Target, the flagella synthesis protein FlgN from Enterobacteriaceae: MTRLSEILDQMTAVLNDLKTVMDAEQQQLSVGQINGSQLQRITEEKSSLLATLDYLEQQRRLEQKRAAQRKR

Starting antibody Fv: VH: EVQLVESGGGLVKPGGSLRLSCAASGFDFDDYSMHWVRQAPGKGLEWVSSIGTAVGLIYYADSVKGRFTISRDNSGNSLFLQMNSLRVEDTAVYYCARARPKIEDGIVVYLLDNWGQGTLVTVSS VL: QSVLTQTPSASGTPGQRVTISCSGSRSMIWNDLLYWFQQFPGAAPQLLIYRGNKRLSGVPARFSGSKSDTSASLAISGLRSEDEAHYYCAAWDLRIRGYVFGGGTKVTVL

Folding the sequences together gives this model.
Amino acid sequence: MTRLSEILDQMTAVLNDLKTVMDAEQQQLSVGQINGSQLQRITEEKSSLLATLDYLEQQRRLEQKRAAQRKR
Amino acid sequence: EVQLVESGGGLVKPGGSLRLSCAASGFDFDDYSMHWVRQAPGKGLEWVSSIGTAVGLIYYADSVKGRFTISRDNSGNSLFLQMNSLRVEDTAVYYCARARPKIEDGIVVYLLDNWGQGTLVTVSS
Amino acid sequence: QSVLTQTPSASGTPGQRVTISCSGSRSMIWNDLLYWFQQFPGAAPQLLIYRGNKRLSGVPARFSGSKSDTSASLAISGLRSEDEAHYYCAAWDLRIRGYVFGGGTKVTVL
Repeated sequence: MTRLSEILDQMTAVLNDLKTVMDAEQQQLSVGQINGSQLQRITEEKSSLLATLDYLEQQRRLEQKRAAQRKR
Repeated sequence: EVQLVESGGGLVKPGGSLRLSCAASGFDFDDYSMHWVRQAPGKGLEWVSSIGTAVGLIYYADSVKGRFTISRDNSGNSLFLQMNSLRVEDTAVYYCARARPKIEDGIVVYLLDNWGQGTLVTVSS
Repeated sequence: QSVLTQTPSASGTPGQRVTISCSGSRSMIWNDLLYWFQQFPGAAPQLLIYRGNKRLSGVPARFSGSKSDTSASLAISGLRSEDEAHYYCAAWDLRIRGYVFGGGTKVTVL
């Protein structure tokens, strides 16, 4: 398993989780009586997943540069 | 004072079922991800399952996938592990632990800072 | 799947420095998300170190962590008899949202 393929697998897993959380967010926002505490917990989990994606994207970019440099 | 108290362990035959509970107190249970970690007698730690704060973020180790079901009851401050189709290799002390993700220098950290005392599950014929 | 490898034992006399190693078969992500736990006999594990080298509040400064792309070390300087315990490295696996634990190192104080 290459380092790039590992990063991409991790990003796929995190993107699947983000979809689950965003679906829960959409359900919360569509009800007539919003539960503020539950919405805040959903928002915090979404923020953590987005931070993880940003971290993984930075690692992906670095690894692509390293791979291109090795081919030179 | 943060407390996590596991219960429901015992002796069961292979193929049987047990339901573990973890009662939480002294913190806002709803804000924490919850985890099961097990330790076979004389052996090391093995992560079993995790459940997030949002609905639908549930994960299992490959060794228990399809047999164990993690759940939580936020109104009752309780974490559960339903264990079905038990095998001898599931014999272990089962710990519950909490973590709250926090972002530090752009990295999400999961600090398992509080653990229960454990409950013993013995799977034997 | 992901594996963290520790030597099974280490020992020293009081006042000495003991180093425990943990190696991963995979990427530097393990080093960024690496944890160390201490476990006394009959007790639950306790978190000592996170992100490879950051001490949890209340952990004595004689415990120190270091990390590289594929390996990490926990050093105990000024070894004391109360440091006799099992020590586990662990990594947070971003894909599964869970921990991968090393096999543990028993530290014996002679």

The site lay along the target's helices, with acidic Asp17, Glu44 and Glu45, basic Arg3 and Arg41, and a less polar patch around Ala51, Tyr55 and Leu56. Target residues carry no prefix here, while H: and L: mark the binder's heavy and light chains, each numbered sequentially. All structures and binding effects came from prediction, not measurement. Each round was built on, and compared with, the best design so far, called the baseline.

In round 1, H:L57Q + L:L94W, predicted binding suffered badly. H:Leu57 had packed against Asp17, Thr20 and Val21, and L:Leu94 against Thr52 and Leu56. The variant could not be placed reliably, but a polar glutamine and a bulky tryptophan may have been poor matches for these leucine sites.

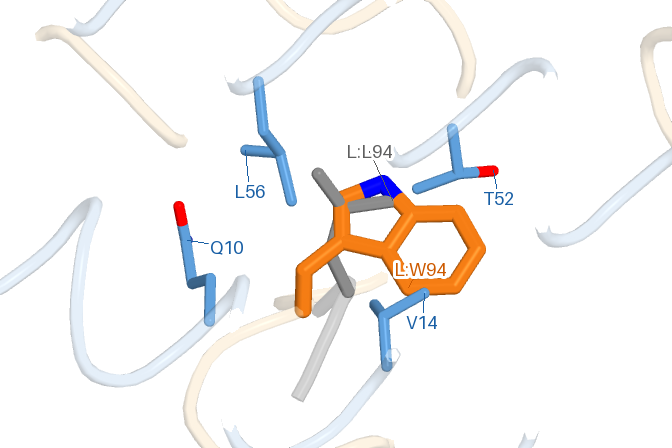
L:L94W overlaid on the baseline pose near Gln10, Val14, Thr52 and Leu56, with the old side chain gray, the new one orange and target residues blue. The close-ups each come from a single predicted structure, whose polar contacts are dashed; some don't hold up in repeat predictions, and the text doesn't count them.

Round 2, H:L57F + H:I103Y, gave a large predicted affinity loss. Aromatic rings replaced the leucine beside Val21 and the isoleucine resting on Ala51. Crowding was plausible at either site, although no trustworthy pose emerged to show it.

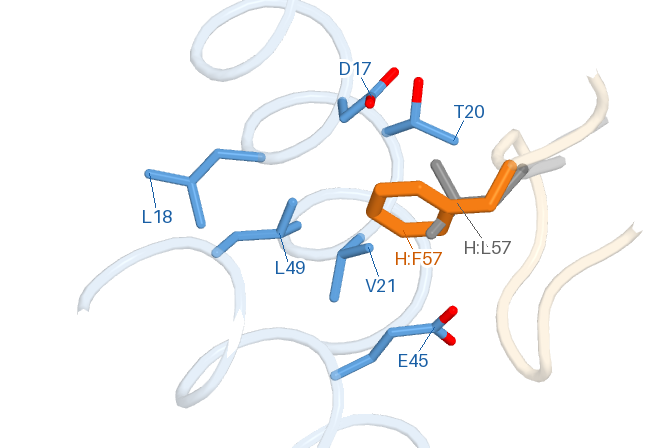
H:L57F overlaid on the baseline pose near Asp17, Thr20, Val21 and Glu45.

The expected effect of round 3, L:M28E + L:R97I, was strongly detrimental. L:Met28 had only grazed Arg3, Gln59 and Arg66, whereas L:Arg97 had formed a salt bridge with Asp17. The pose was uncertain, but isoleucine could not have supplied that charge pairing.

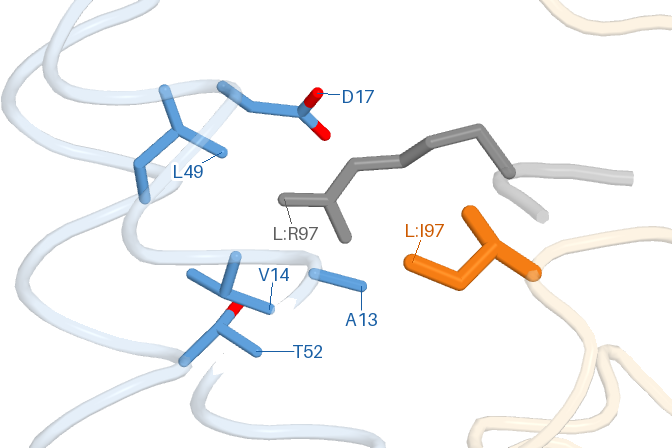
L:R97I overlaid on the baseline pose near Ala13, Val14 and Asp17.

With H:I107V + L:D32T in round 4, modelled binding fell sharply. Both original residues had packed on Tyr55, and L:Asp32 had also hydrogen-bonded to it. A shorter hydrophobe and the loss of a carboxylate may have loosened the hold on this tyrosine, though the complex was not dependably resolved.

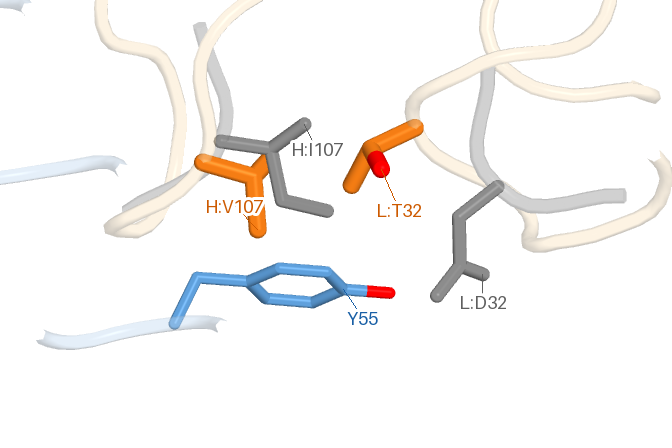
L:D32T and H:I107V beside Tyr55.

Round 5, H:D31E + H:G56N + H:V108D, brought a steep loss in predicted affinity and no reliable pose. H:Asp31 and H:Gly56 had merely brushed Arg41 and Thr20, while H:Val108 had packed on Ser48. Burying a charge there could have been costly, but the substitutions were not separated.

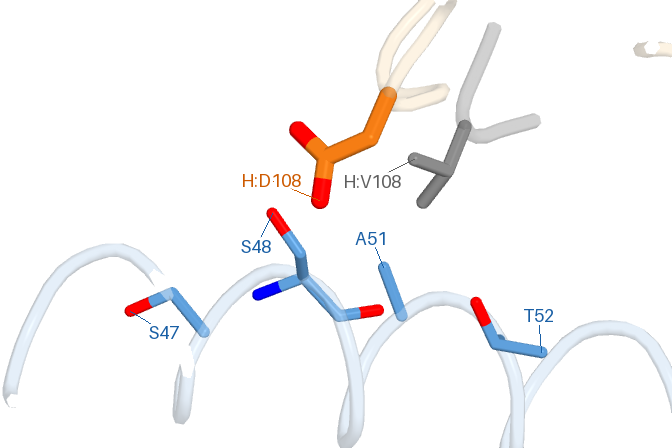
H:V108D overlaid on the baseline pose near Ser47, Ser48, Ala51 and Thr52.

For round 6, H:T53S + H:I103Y + L:R97Y, the computed effect was heavily unfavorable. The substitutions altered the threonine hydrogen-bonded to Glu45, enlarged the residue on Ala51 and removed the positive charge facing Asp17. Without a credible pose, their shares of the damage remained unknown.

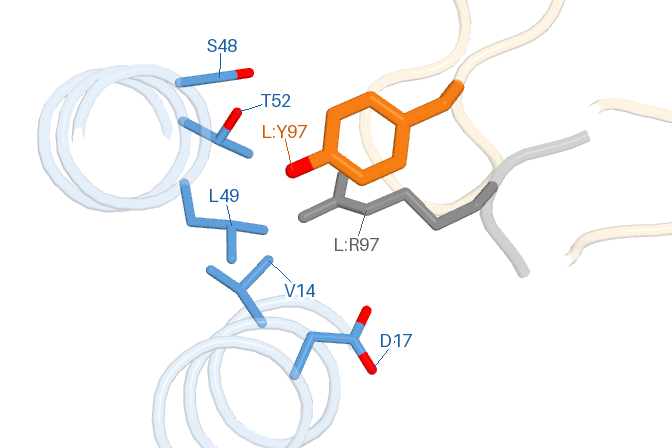
L:R97Y near Val14, Asp17, Leu49 and Thr52.

In round 7, L:M28N + L:N31D, predicted binding improved greatly. L:Met28 gave up its glancing contacts with Arg3, Gln59 and Arg66, L:Asn31 had made no steady contact, and neither new residue made one. Direct contacts therefore did not explain the gain, which may have reflected the shape or charge of CDR-L1. Both substitutions entered the baseline.

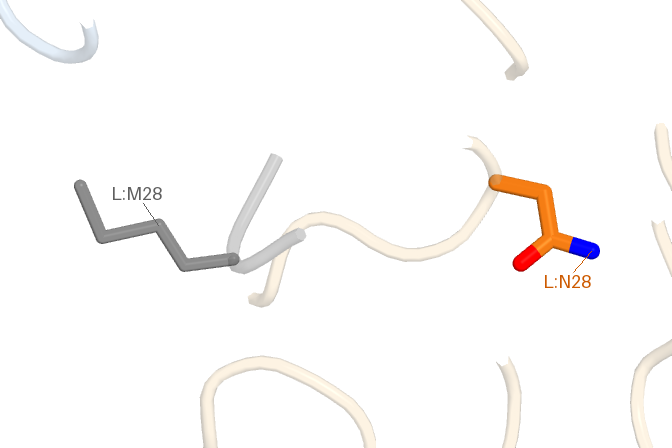
L:M28N with the earlier binder overlaid on the new pose and no target residue close enough to draw.

Round 8, H:D30L + L:S27P + L:D32T, produced a large predicted drop in affinity. H:Leu30 still packed on Arg41, and L:Pro27 settled against Arg3, which the serine had only skimmed. L:Thr32 kept the packing on Tyr55 but lost the hydrogen bond. Elsewhere H:Asp31 came close to the like-charged Glu44, and H:Ile103 left Ser47. Packing alone apparently did not make up for these changes.

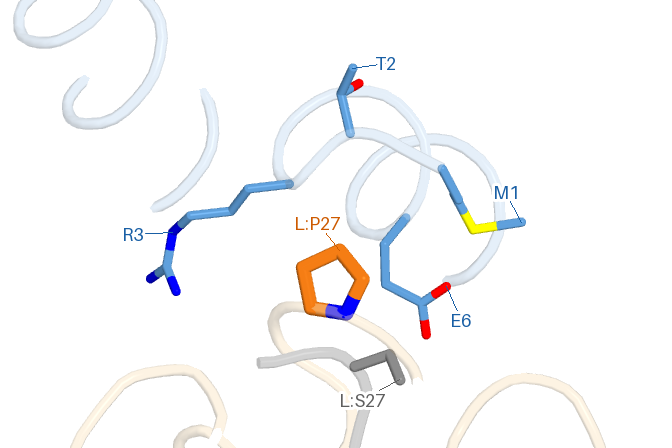
L:S27P near Met1, Thr2, Arg3 and Glu6.

The modelled effect of round 9, H:L57F + L:R95S, was severely detrimental. H:Leu57 had been lying against Glu45 as well as Asp17, Thr20 and Val21, while L:Arg95 lightly touched Glu6, Asp9, Gln10 and Ala13. As in round 2, a variant carrying H:Phe57 had no convincing pose, which cast suspicion on the ring without isolating it.

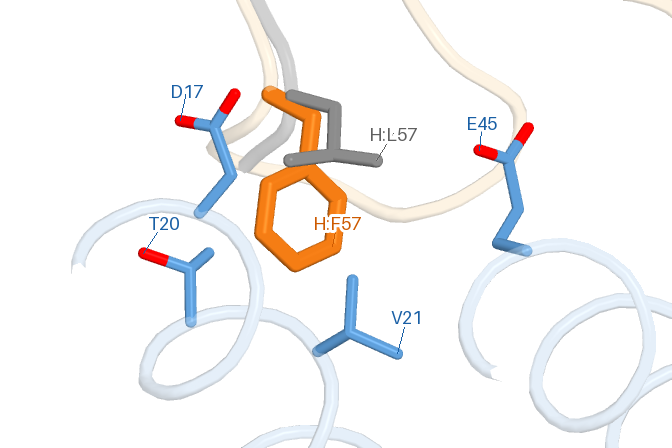
H:L57F overlaid on the baseline pose among Asp17, Thr20, Val21 and Glu45.

With H:D28N + H:Y110H + L:I29E in round 10, predicted binding improved. Neither heavy-chain position held a steady target contact before or after. L:Ile29 had just reached Arg3, but L:Glu29 formed a salt bridge with it, hydrogen-bonded to Gln10, made a backbone hydrogen bond with Tyr55, and packed on Tyr55 and Gln59. L:Arg26 also regained a salt bridge with Glu6. A carboxylate suited this basic, polar corner and was the likeliest contributor, though it was not tested alone. All three substitutions were carried forward.

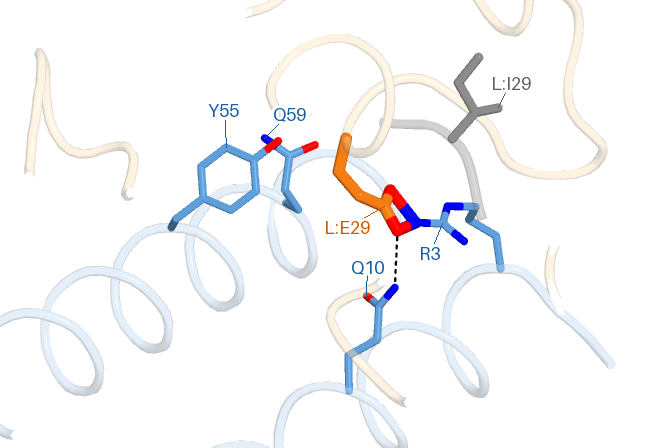
L:I29E near Arg3, Gln10, Tyr55 and Gln59, with the earlier binder overlaid on the new pose.

Round 11, H:L57I + H:R100A + L:L94N, led to a major predicted affinity loss. H:Ile57 retained Asp17 and Thr20 but no longer reached Val21 or Glu45, and H:Ala100 forfeited the arginine's salt bridge with Glu44. L:Asn94 hydrogen-bonded to Gln10 and packed on Val14, abandoning the leucine's contacts with Thr52, Tyr55 and Leu56. These gains, and new H:Ala54 contacts with Gln38, Arg41 and Ile42, seemed poor compensation.

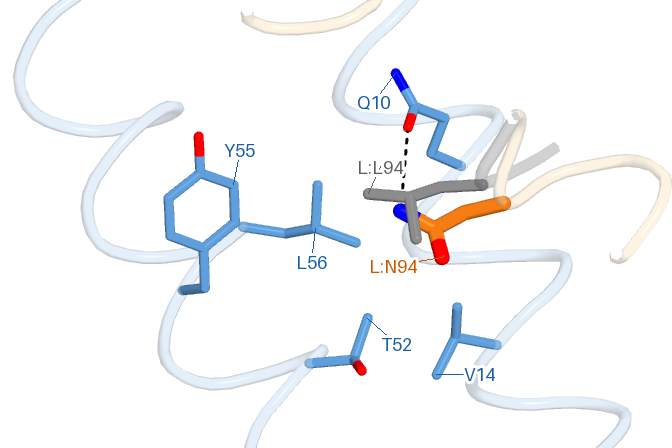
L:L94N among Gln10, Val14, Thr52, Tyr55 and Leu56.

For round 12, H:I103T + L:R26D + L:R97I, the expected effect on affinity was strongly negative. H:Thr103 lost the isoleucine's packing on Ser47, Ser48 and Ala51. L:Asp26 ended the arginine's like-charge approach to Arg3 but also its salt bridge with Glu6, and only brushed Tyr55. L:Ile97 packed on Thr52 instead of pairing with Asp17. The pose shifted, perhaps because these separate anchors were released together.

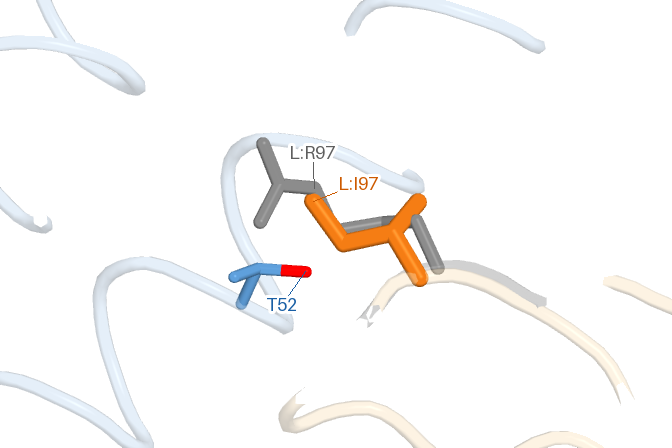
L:R97I near Thr52, with the earlier binder overlaid on the new pose.

In round 13, H:G52A + L:R26F + L:D32S, computed binding weakened greatly. H:Ala52, like the glycine, scarcely touched Glu45. L:Phe26 held no steady contact, so the Glu6 salt bridge disappeared, and L:Ser32 lost both the hydrogen bond and the firm packing on Tyr55. Together with round 8, this suggested that a small hydroxyl side chain could not stand in for L:Asp32.

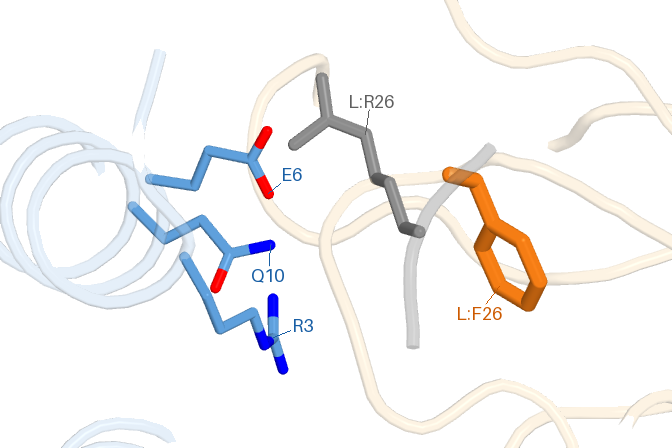
L:R26F near Arg3, Glu6 and Gln10.

Round 14, H:L57E + H:P101D, resulted in a large predicted loss of affinity. Glutamate replaced a leucine lying between Asp17 and Glu45, and aspartate replaced a proline at the fringe of Ser48. Repulsion from the target's acids was a reasonable inference, although the variant's placement was too uncertain to confirm it.

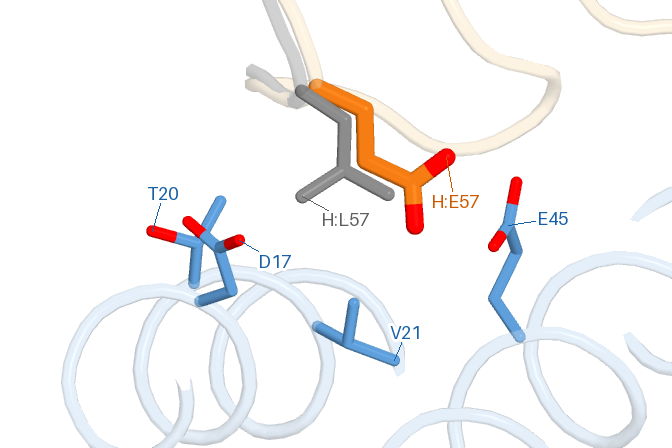
H:L57E overlaid on the baseline pose near Asp17, Thr20, Val21 and Glu45.

The predicted effect of round 15, H:T53Q + H:V108M, was highly detrimental. H:Gln53 kept the Arg41 packing and the backbone hydrogen bond with Glu45, but lost the threonine's side-chain bond to that glutamate. H:Met108 still packed on Ser48. Tyr55, however, lost its packing with H:Ile107 and its hydrogen bond with L:Asp32, so the longer side chains may have disturbed the wider fit.

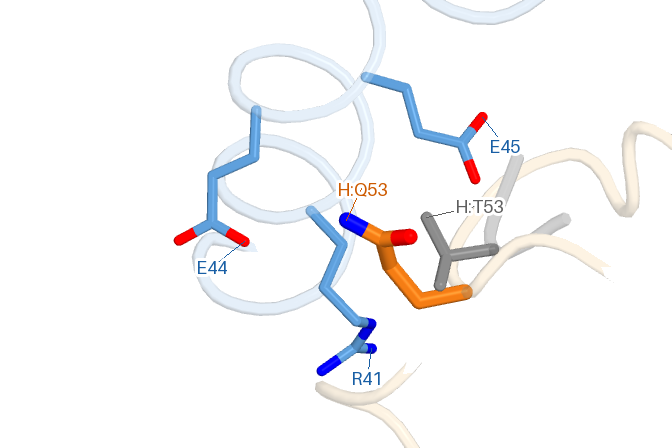
H:T53Q beside Arg41, Glu44 and Glu45.

With H:D31W + H:G56S in round 16, modelled binding deteriorated sharply and no dependable pose was found. H:Asp31 formed a salt bridge with Arg41 in this baseline, which tryptophan could not reproduce. H:Gly56 had hardly touched Thr20, but both variants that replaced it fared poorly, so its backbone flexibility may have mattered.

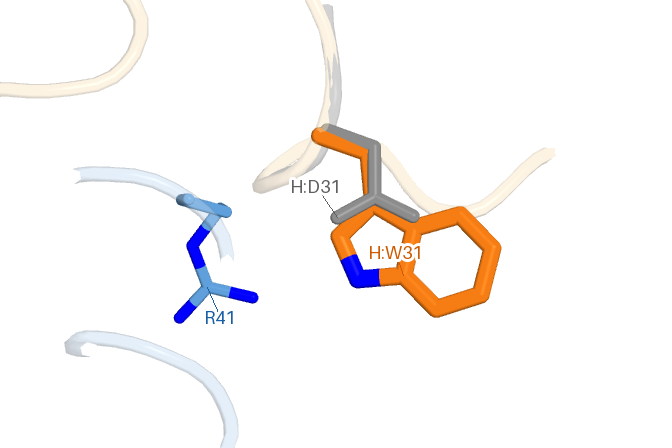
H:D31W overlaid on the baseline pose beside Arg41.

Round 17, H:T53P + L:L94V, gave a predicted affinity loss. H:Pro53, lacking both a hydroxyl and a backbone NH, packed on Glu45 without hydrogen-bonding to it. The shorter L:Val94 kept Leu56 but fell away from Gln10, Thr52 and Tyr55. H:Leu57 and H:Ile107 also lost packing, consistent with a looser interface despite added H:Ala54 contacts.

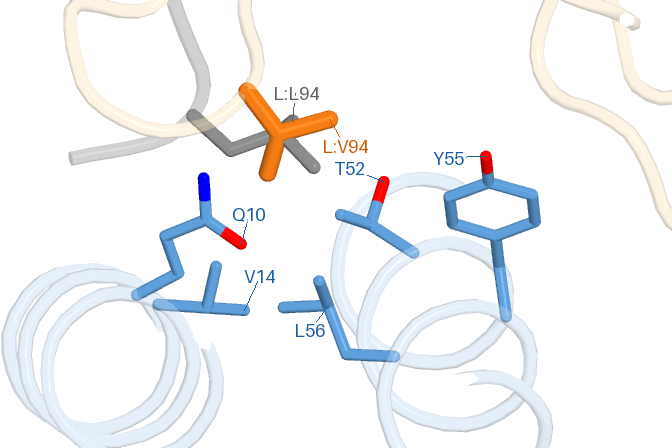
L:L94V near Gln10, Val14, Thr52, Tyr55 and Leu56.

For round 18, H:I103T + L:E29L + L:R95S, the computed effect on affinity was detrimental. L:Leu29 packed on Arg3, Tyr55 and Gln59 without the glutamate's salt bridge or hydrogen bonds. H:Thr103 retained only a faint contact with Ala51, and L:Ser95 stayed as peripheral as the arginine had been. The result fitted a preference for an acid at L:29, though the lost H:Ile103 packing could also have accounted for it.

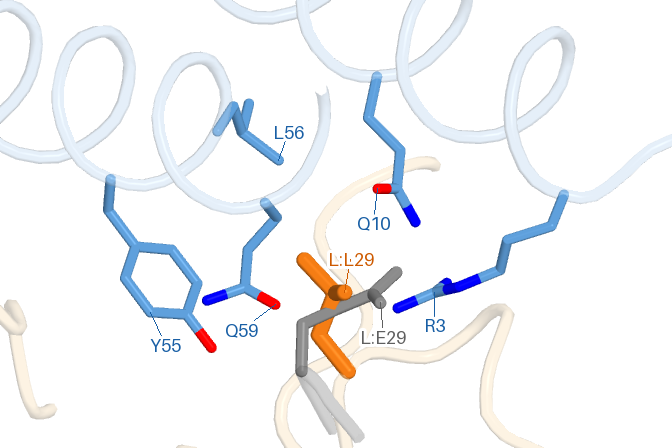
L:E29L among Arg3, Gln10, Tyr55, Leu56 and Gln59.

The best design overall came from round 10 and carried H:D28N + H:Y110H + L:M28N + L:I29E + L:N31D. Its predicted binding was far better than that of the start, and its interface was modelled with confidence.

Its sequence was: VH: EVQLVESGGGLVKPGGSLRLSCAASGFNFDDYSMHWVRQAPGKGLEWVSSIGTAVGLIYYADSVKGRFTISRDNSGNSLFLQMNSLRVEDTAVYYCARARPKIEDGIVVHLLDNWGQGTLVTVSS VL: QSVLTQTPSASGTPGQRVTISCSGSRSNEWDDLLYWFQQFPGAAPQLLIYRGNKRLSGVPARFSGSKSDTSASLAISGLRSEDEAHYYCAAWDLRIRGYVFGGGTKVTVL

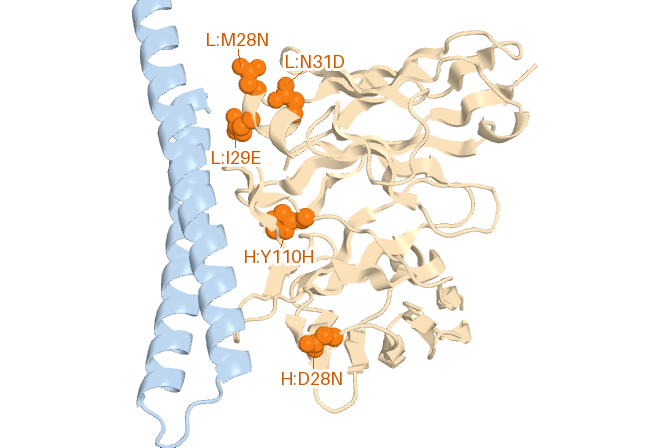
The whole final complex, with the target pale blue, the binder pale orange and side chains that differ from the start as orange spheres.

The predictions favored a binder that answered the target's charges locally: L:Glu29 at Arg3, L:Arg26 at Glu6, L:Arg97 at Asp17, H:Asp31 at Arg41 and H:Arg100 at Glu44. Hydrogen bonds completed the polar contacts, from H:Thr53 to Glu45, H:Tyr59 to Asp17 and L:Asp32 to Tyr55. Between these, the models favored medium-sized aliphatic side chains, with H:Leu57 on Thr20 and Val21, H:Ile103 and H:Val108 around Ser48, H:Ile107 on Tyr55, and L:Leu94 across Thr52, Tyr55 and Leu56. CDR-L1 changed in both improving rounds and favored polar or acidic residues at L:28, L:29 and L:31.

Because every round combined substitutions, these preferences remained inferences. The changes to avoid, on the predicted evidence, were aromatic or polar replacements at H:57, H:103 and L:94, even conservative changes to those two leucines, an acid placed between Asp17 and Glu45, and any trade of a salt bridge or hydrogen bond for packing alone.